The target is a DUF2218 domain-containing protein from Pseudomonadaceae. Its site combines helices rich in arginine and histidine with loops carrying acidic side chains.

Target sequence: MYRSTAHIVEQNPERLIKRLCNHWRHKFAVQLDEQGGVIELPLGRCSLRWGEGCLDAELQCADQQQLQRLQTVAADHLIRMAGDEPLSIDWQS

Starting design, a 92-residue minibinder: NKESLSEKKVRKIADVAIELMREGKKRAFFDIMDDMNDSDKVLLMSLLIKEYKKSSGEERELVRKALLSSKNMGLLNYAIINKFKDDFKKIQ

Folding the sequences together gives this model.
Amino acid sequence: MYRSTAHIVEQNPERLIKRLCNHWRHKFAVQLDEQGGVIELPLGRCSLRWGEGCLDAELQCADQQQLQRLQTVAADHLIRMAGDEPLSIDWQS
Amino acid sequence: NKESLSEKKVRKIADVAIELMREGKKRAFFDIMDDMNDSDKVLLMSLLIKEYKKSSGEERELVRKALLSSKNMGLLNYAIINKFKDDFKKIQ
Repeated sequence: MYRSTAHIVEQNPERLIKRLCNHWRHKFAVQLDEQGGVIELPLGRCSLRWGEGCLDAELQCADQQQLQRLQTVAADHLIRMAGDEPLSIDWQS
Repeated sequence: NKESLSEKKVRKIADVAIELMREGKKRAFFDIMDDMNDSDKVLLMSLLIKEYKKSSGEERELVRKALLSSKNMGLLNYAIINKFKDDFKKIQ
């Protein structure tokens, strides 16, 4: 199992995470609680937790090449949910 | 004949949504939608669909952008998307 994480500065992370969960919950299994959400994508698991002015993303994938694709998909969708404003997303593996 | 206070509020939101699309202010529209309850969101979709059908040119395209943003950016729960599924197909 391969993992990647990012700590993302965002002024309203709860809204961002909720929008992403709402976008995907009609297609995929989504669990949303008072601290974040978990999305089970075909590529792997995307876990999101909001904090004060930030969010932490964690990706889990069985395949290293699929992890790179999952990083791209997650980043693109977070940027779109922010209204196409660039987010500073630095994936760590 | 007489429009409720909620309907007057949501009609103003529809006008604002079109102007925000004109100005390229997507995030401001997203934030307004996040603060709306579901019944107001249903009314907003109804009003924007009506506006789409009667408008043309740039105005029609701005309304289209507001509608597709609502559908595609996690602003509506699935029940609302499904309520308007035929309208969304025609707009897309």

All structures here are computed rather than measured, so every effect on binding is a prediction. Each step edits the current lead, the best-ranked design so far, and is compared with it.

## Step 1: F30G/M73D

Is F30G/M73D bad news for binding?

Result: Yes, predicted binding suffers. The binder's Phe30, in helix 2, rests against target Arg19, Met81 and Gly83, while its Met73, in helix 4, meets target Arg80 and Met81. The variant cannot be placed reliably on the target. Removing a ring and adding a charge could both disturb this packing, and the step does not separate them.

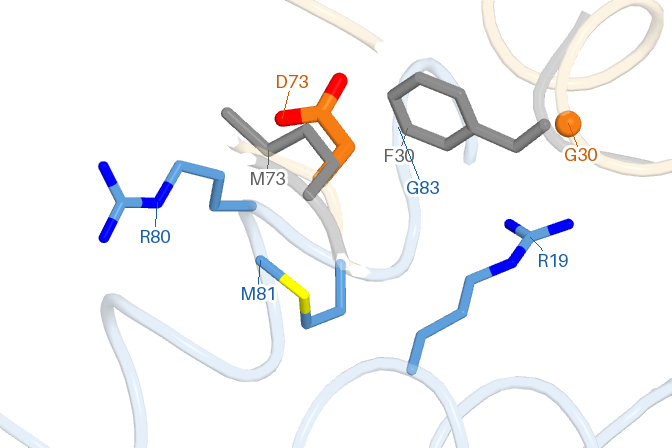
F30G/M73D, with old side chains in gray, new ones in orange, and target Arg19, Arg80, Met81 and Gly83 in blue. Each close-up shows one of several predicted models, with close polar atoms joined by dashes; the description keeps to bonds found in a majority of the models.

## Step 2: D31A

Does the D31A variant still hold onto the target as well as before?

Result: No, it is predicted to hold on far less well. Binder Asp31, in helix 2, forms salt bridges with both Arg15 and Arg19 of the target. Alanine can form neither, which probably explains why no dependable binding arrangement emerges.

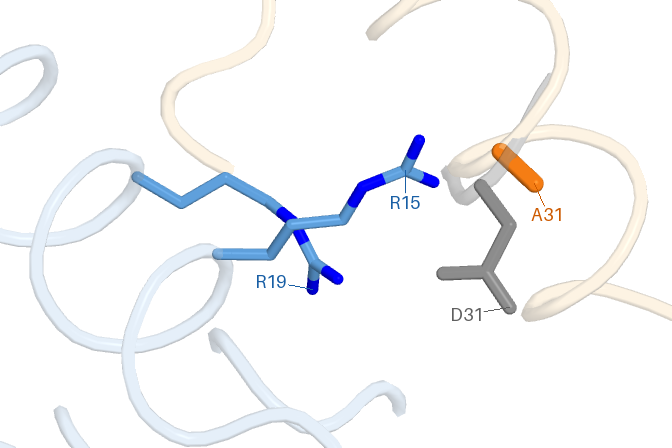
D31A beside target Arg15 and Arg19.

## Step 3: N72Q

If we make N72Q, do we lose affinity?

Result: Yes, predicted affinity falls. Binder Asn72, in helix 4, shares a backbone hydrogen bond with target His23. Glutamine keeps the amide but adds a carbon, and the binder's position becomes uncertain. The longer side chain may fit poorly here.

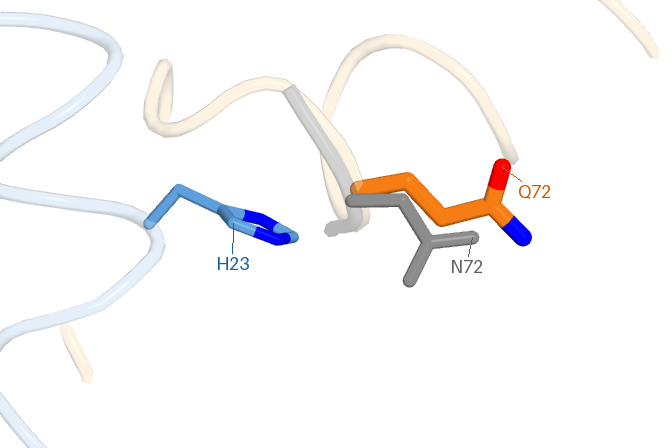
N72Q beside target His23.

## Step 4: D34Q/M73D

Is D34Q/M73D worth making in the binder?

Result: Probably not; binding is predicted to fall sharply. Binder Asp34, in helix 2, lies against target Arg15 and pairs its charge with target Arg19. The edits neutralize it and put a short acid in place of the packing methionine at 73. Either could account for the unreliable modelled complex.

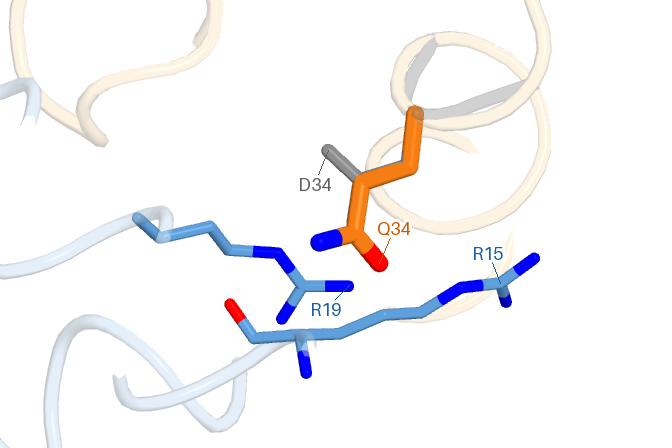
D34Q, laid onto the earlier design's pose, with target Arg15 and Arg19.

## Step 5: D35Q/M73E

How does predicted affinity change with D35Q/M73E?

Result: Predicted affinity falls steeply. Binder Asp35, in helix 2, makes a salt bridge with target Arg15 that neutral glutamine cannot keep. Glutamate at 73 approaches methionine's length but brings charge toward the nonpolar target Met81. Both edits may contribute, and the binder finds no clear placement.

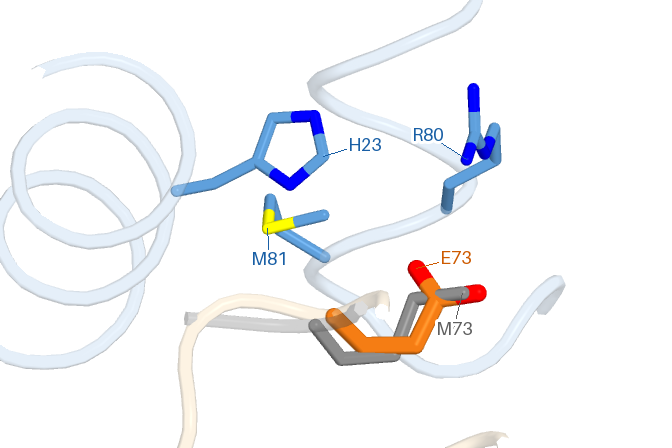
M73E with target His23, Arg80 and Met81.

## Step 6: R27K/D34E

In which direction does R27K/D34E shift affinity for the target?

Result: Downward; affinity is expected to drop. Binder Arg27, in helix 2, bridges to target Glu10 and Glu85, though it also sits near the like charge of target Arg19, the partner of binder Asp34. Both edits preserve charge, yet the docking becomes doubtful. Side-chain shape or reach seems to matter at one or both positions.

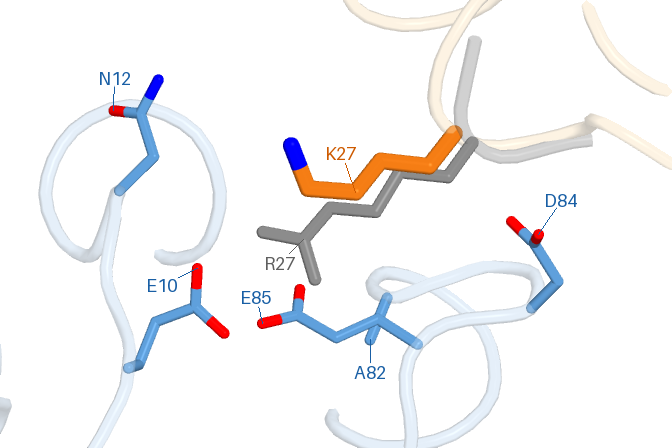
R27K with target Glu10, Asp84 and Glu85.

## Step 7: D35Q/M73Q

Does D35Q/M73Q spell trouble for binding?

Result: Yes, predicted binding suffers badly. The binder again gives up the Asp35 charge facing target Arg15, and no convincing complex forms in the model. Position 73 is now polar but neutral, so a new charge there is not needed for a large drop. The missing salt bridge, the missing methionine or both may be responsible.

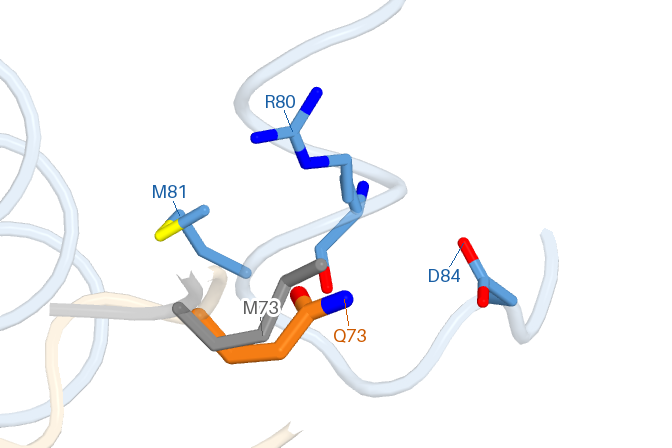
M73Q with target Arg80, Met81 and Asp84.

## Step 8: D34E/N72M

Does the D34E/N72M variant grip the target as well as the current lead?

Result: No, its predicted grip is much weaker. Glutamate lengthens the acid facing target Arg15 and Arg19, while methionine replaces a small polar residue by target His23. The resulting geometry is too uncertain to read. Both variants with D34E rank lower, but neither tests it alone.

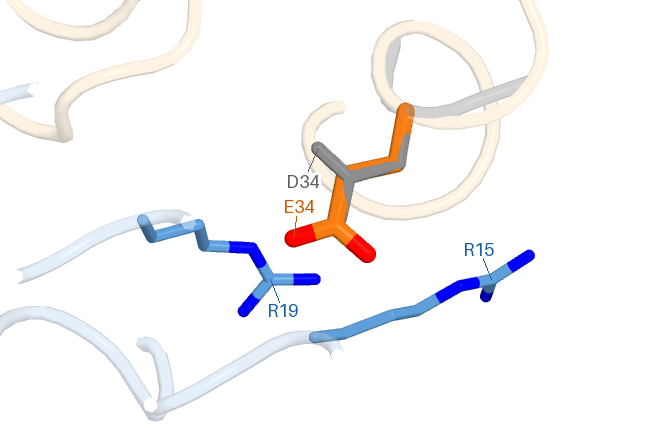
D34E, overlaid on the earlier design's pose, with target Arg15 and Arg19.

## Step 9: F30G/S46K

If we make F30G/S46K, does it cost us affinity?

Result: No, we gain predicted affinity, and this variant becomes the current lead. Binder position 30 trades its ring packing for a backbone hydrogen bond with target Arg19. Binder Met73 gains contact with target Gly83 and leaves target Arg80, and binder Asn72 loses its bond to target His23. Position 46, in helix 3, has no lasting target contact as serine or lysine.

Removing the ring may let helix 2 settle closer, though neither edit is isolated. Since F30G is tolerated here, M73D looks the likelier culprit in step 1.

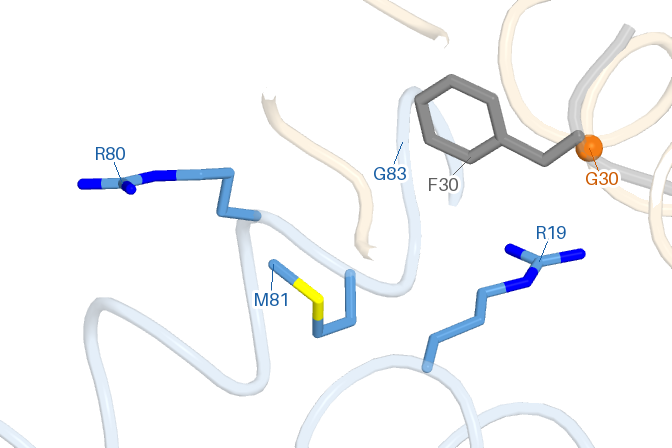
F30G with target Arg19, Arg80, Met81 and Gly83.

## Step 10: L76I

Is L76I worth a place in the binder?

Result: Probably, yes. A gain in binding is predicted, and L76I joins F30G/S46K in the current lead. Binder Leu76, in the loop between helices 4 and 5, only grazes target Asn22, whereas Ile76 makes a backbone hydrogen bond to it. The close approach between the positive charges of binder Arg27 and target Arg19 also disappears. Isoleucine branches nearer the backbone, which may favor a loop shape suited to the new bond.

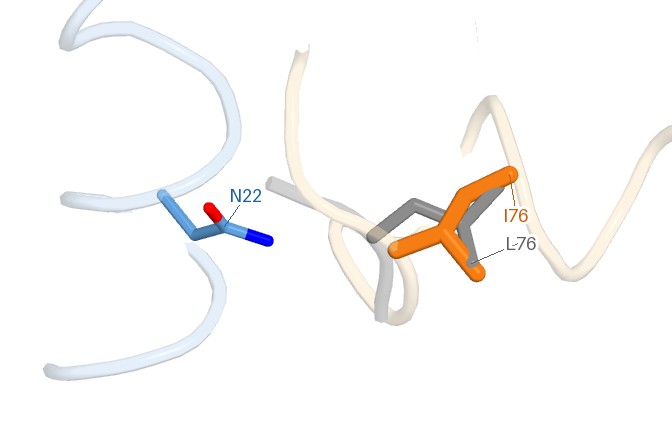
L76I beside target Asn22.

## Step 11: G74I

What happens to predicted affinity with G74I?

Result: Predicted affinity falls a long way. Binder Gly74, in the same loop, also has a backbone hydrogen bond with target Asn22. With isoleucine, the model offers no trustworthy placement. A bulky side chain may crowd the target helix or distort the loop.

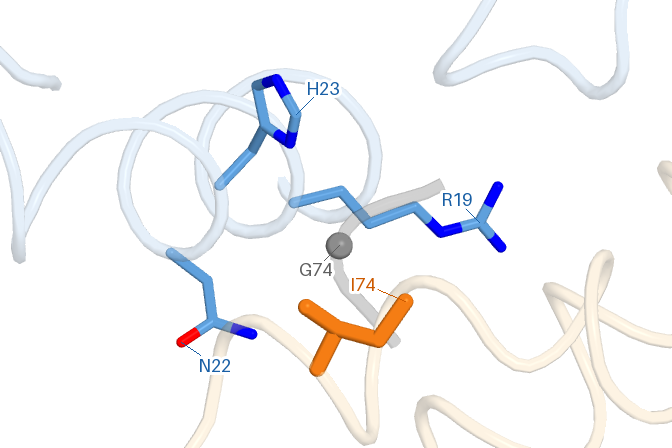
G74I, laid onto the earlier design's pose, with target Arg19, Asn22 and His23.

## Step 12: G74A

Which way does G74A move affinity?

Result: Downward; a large drop is predicted. Adding just a methyl group at the glycine that bonds to target Asn22 leaves the complex ill-defined. Together with G74I, this suggests that the position has no room for a side chain, or needs backbone angles that only glycine adopts easily.

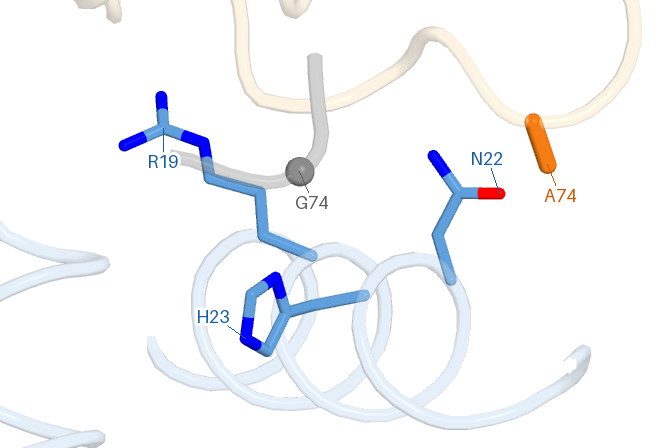
G74A, overlaid on the earlier design's pose, with target Arg19, Asn22 and His23.

## Step 13: M73V/G74E

Is M73V/G74E bad news for binding?

Result: Yes, predicted binding suffers greatly. Valine shortens the binder side chain resting on target Gly83, glutamate replaces the glycine by target Asn22, and the binder's position is left unresolved. Losing Gly74 could be enough, given the previous two steps, so valine's own effect is unknown.

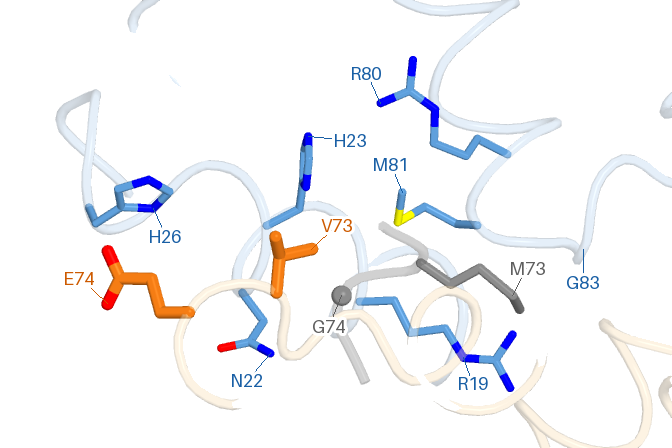
M73V/G74E, laid onto the earlier design's pose, with target Asn22, His23, Met81 and Gly83.

## Step 14: N72H/L75K

Does the N72H/L75K variant keep its hold on the target?

Result: No, its predicted hold is far weaker. In the current lead, binder Asn72 only brushes target His23, Arg80 and Met81, while the binder's loop residue Leu75 leans on target Arg19. Lysine would put a positive charge beside that arginine. Repulsion is plausible, but the variant gives no reliable structure, and the new histidine may share the blame.

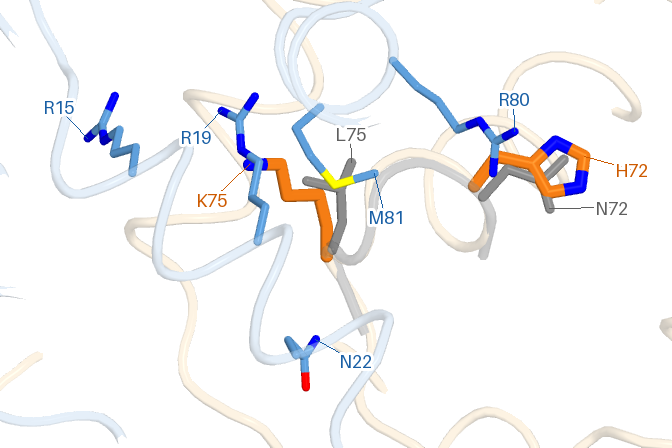
N72H/L75K, overlaid on the earlier design's pose, with target Arg15, Arg19, Asn22, Arg80 and Met81.

## Step 15: D31A/M73L

If we make D31A/M73L, do we lose affinity?

Result: Yes, computed affinity falls sharply. Alanine again removes the binder acid that bridges target Arg15 and Arg19, while leucine keeps a nonpolar side chain at the position facing target Gly83. No clear binding mode survives. D31A alone causes a large predicted loss in step 2, so this says little about leucine.

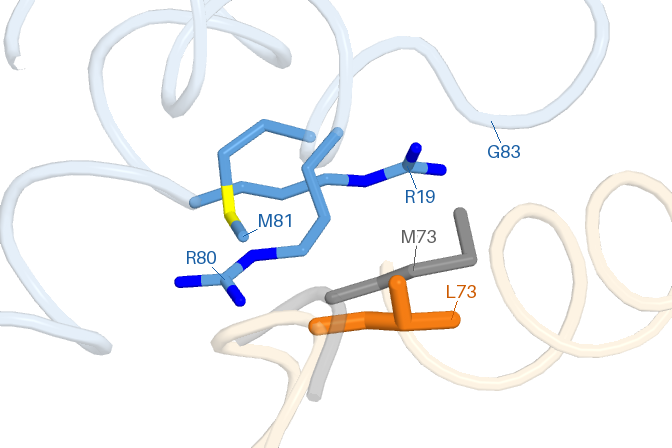
M73L with target Arg19, Arg80, Met81 and Gly83.

## Step 16: S4K/E51R

Is S4K/E51R worth making?

Result: Probably, yes. Binding is predicted to improve, and both edits enter the current lead. Neither binder position 4, in a loop near the N-terminus, nor 51, in helix 3, touches the target consistently before or after. The binder becomes more positive, but the contacts do not explain the gain.

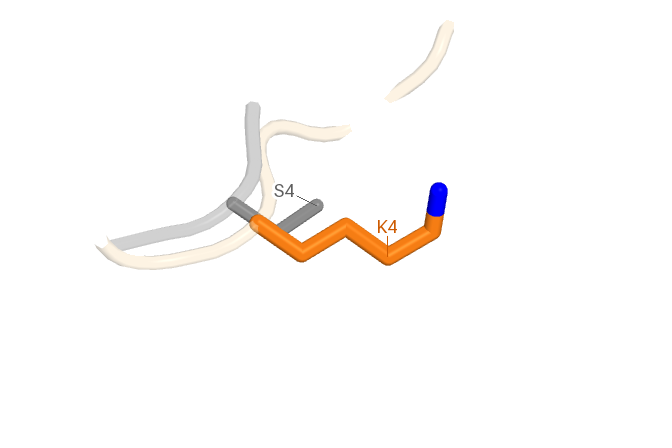
S4K, with no target residue close enough to be drawn.

## What this target wants

The best design overall carries S4K/F30G/S46K/E51R/L76I. It ranks far above the start in predicted binding, and its interface is modelled with confidence.

Final sequence: NKEKLSEKKVRKIADVAIELMREGKKRAFGDIMDDMNDSDKVLLMKLLIKRYKKSSGEERELVRKALLSSKNMGLINYAIINKFKDDFKKIQ

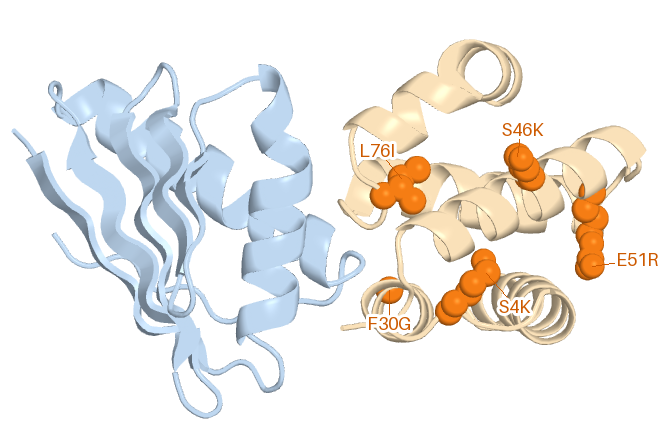
The final complex, with the target in pale blue, the binder in pale orange, and side chains that differ from the start as orange spheres.

The predictions favor matched charges along binder helix 2. Its Asp31, Asp34 and Asp35 engage target Arg15, and the first two also reach target Arg19; the evidence is cleanest for Asp31. Binder Lys26 pairs with target Asp84, and binder Arg27 with target Glu10 and Glu85. Glycine serves well at binder position 30, at least alongside Lys46.

In the binder loop, they favor glycine at 74 and isoleucine at 76, both with backbone bonds to target Asn22, and nonpolar Leu75 against target Arg19. On either side, binder Met73 rests on target Gly83, and binder Tyr78 on target His26, though Tyr78, like Lys26, is never varied.

The predictions argue most clearly against removing the acid at 31 or adding a side chain at 74. Variants that neutralize or reshape the charges at 27, 34 or 35, replace Met73 or put lysine at 75 also rank lower, though always with a second edit present. So does every replacement tried for Asn72, despite its light contact in the best design.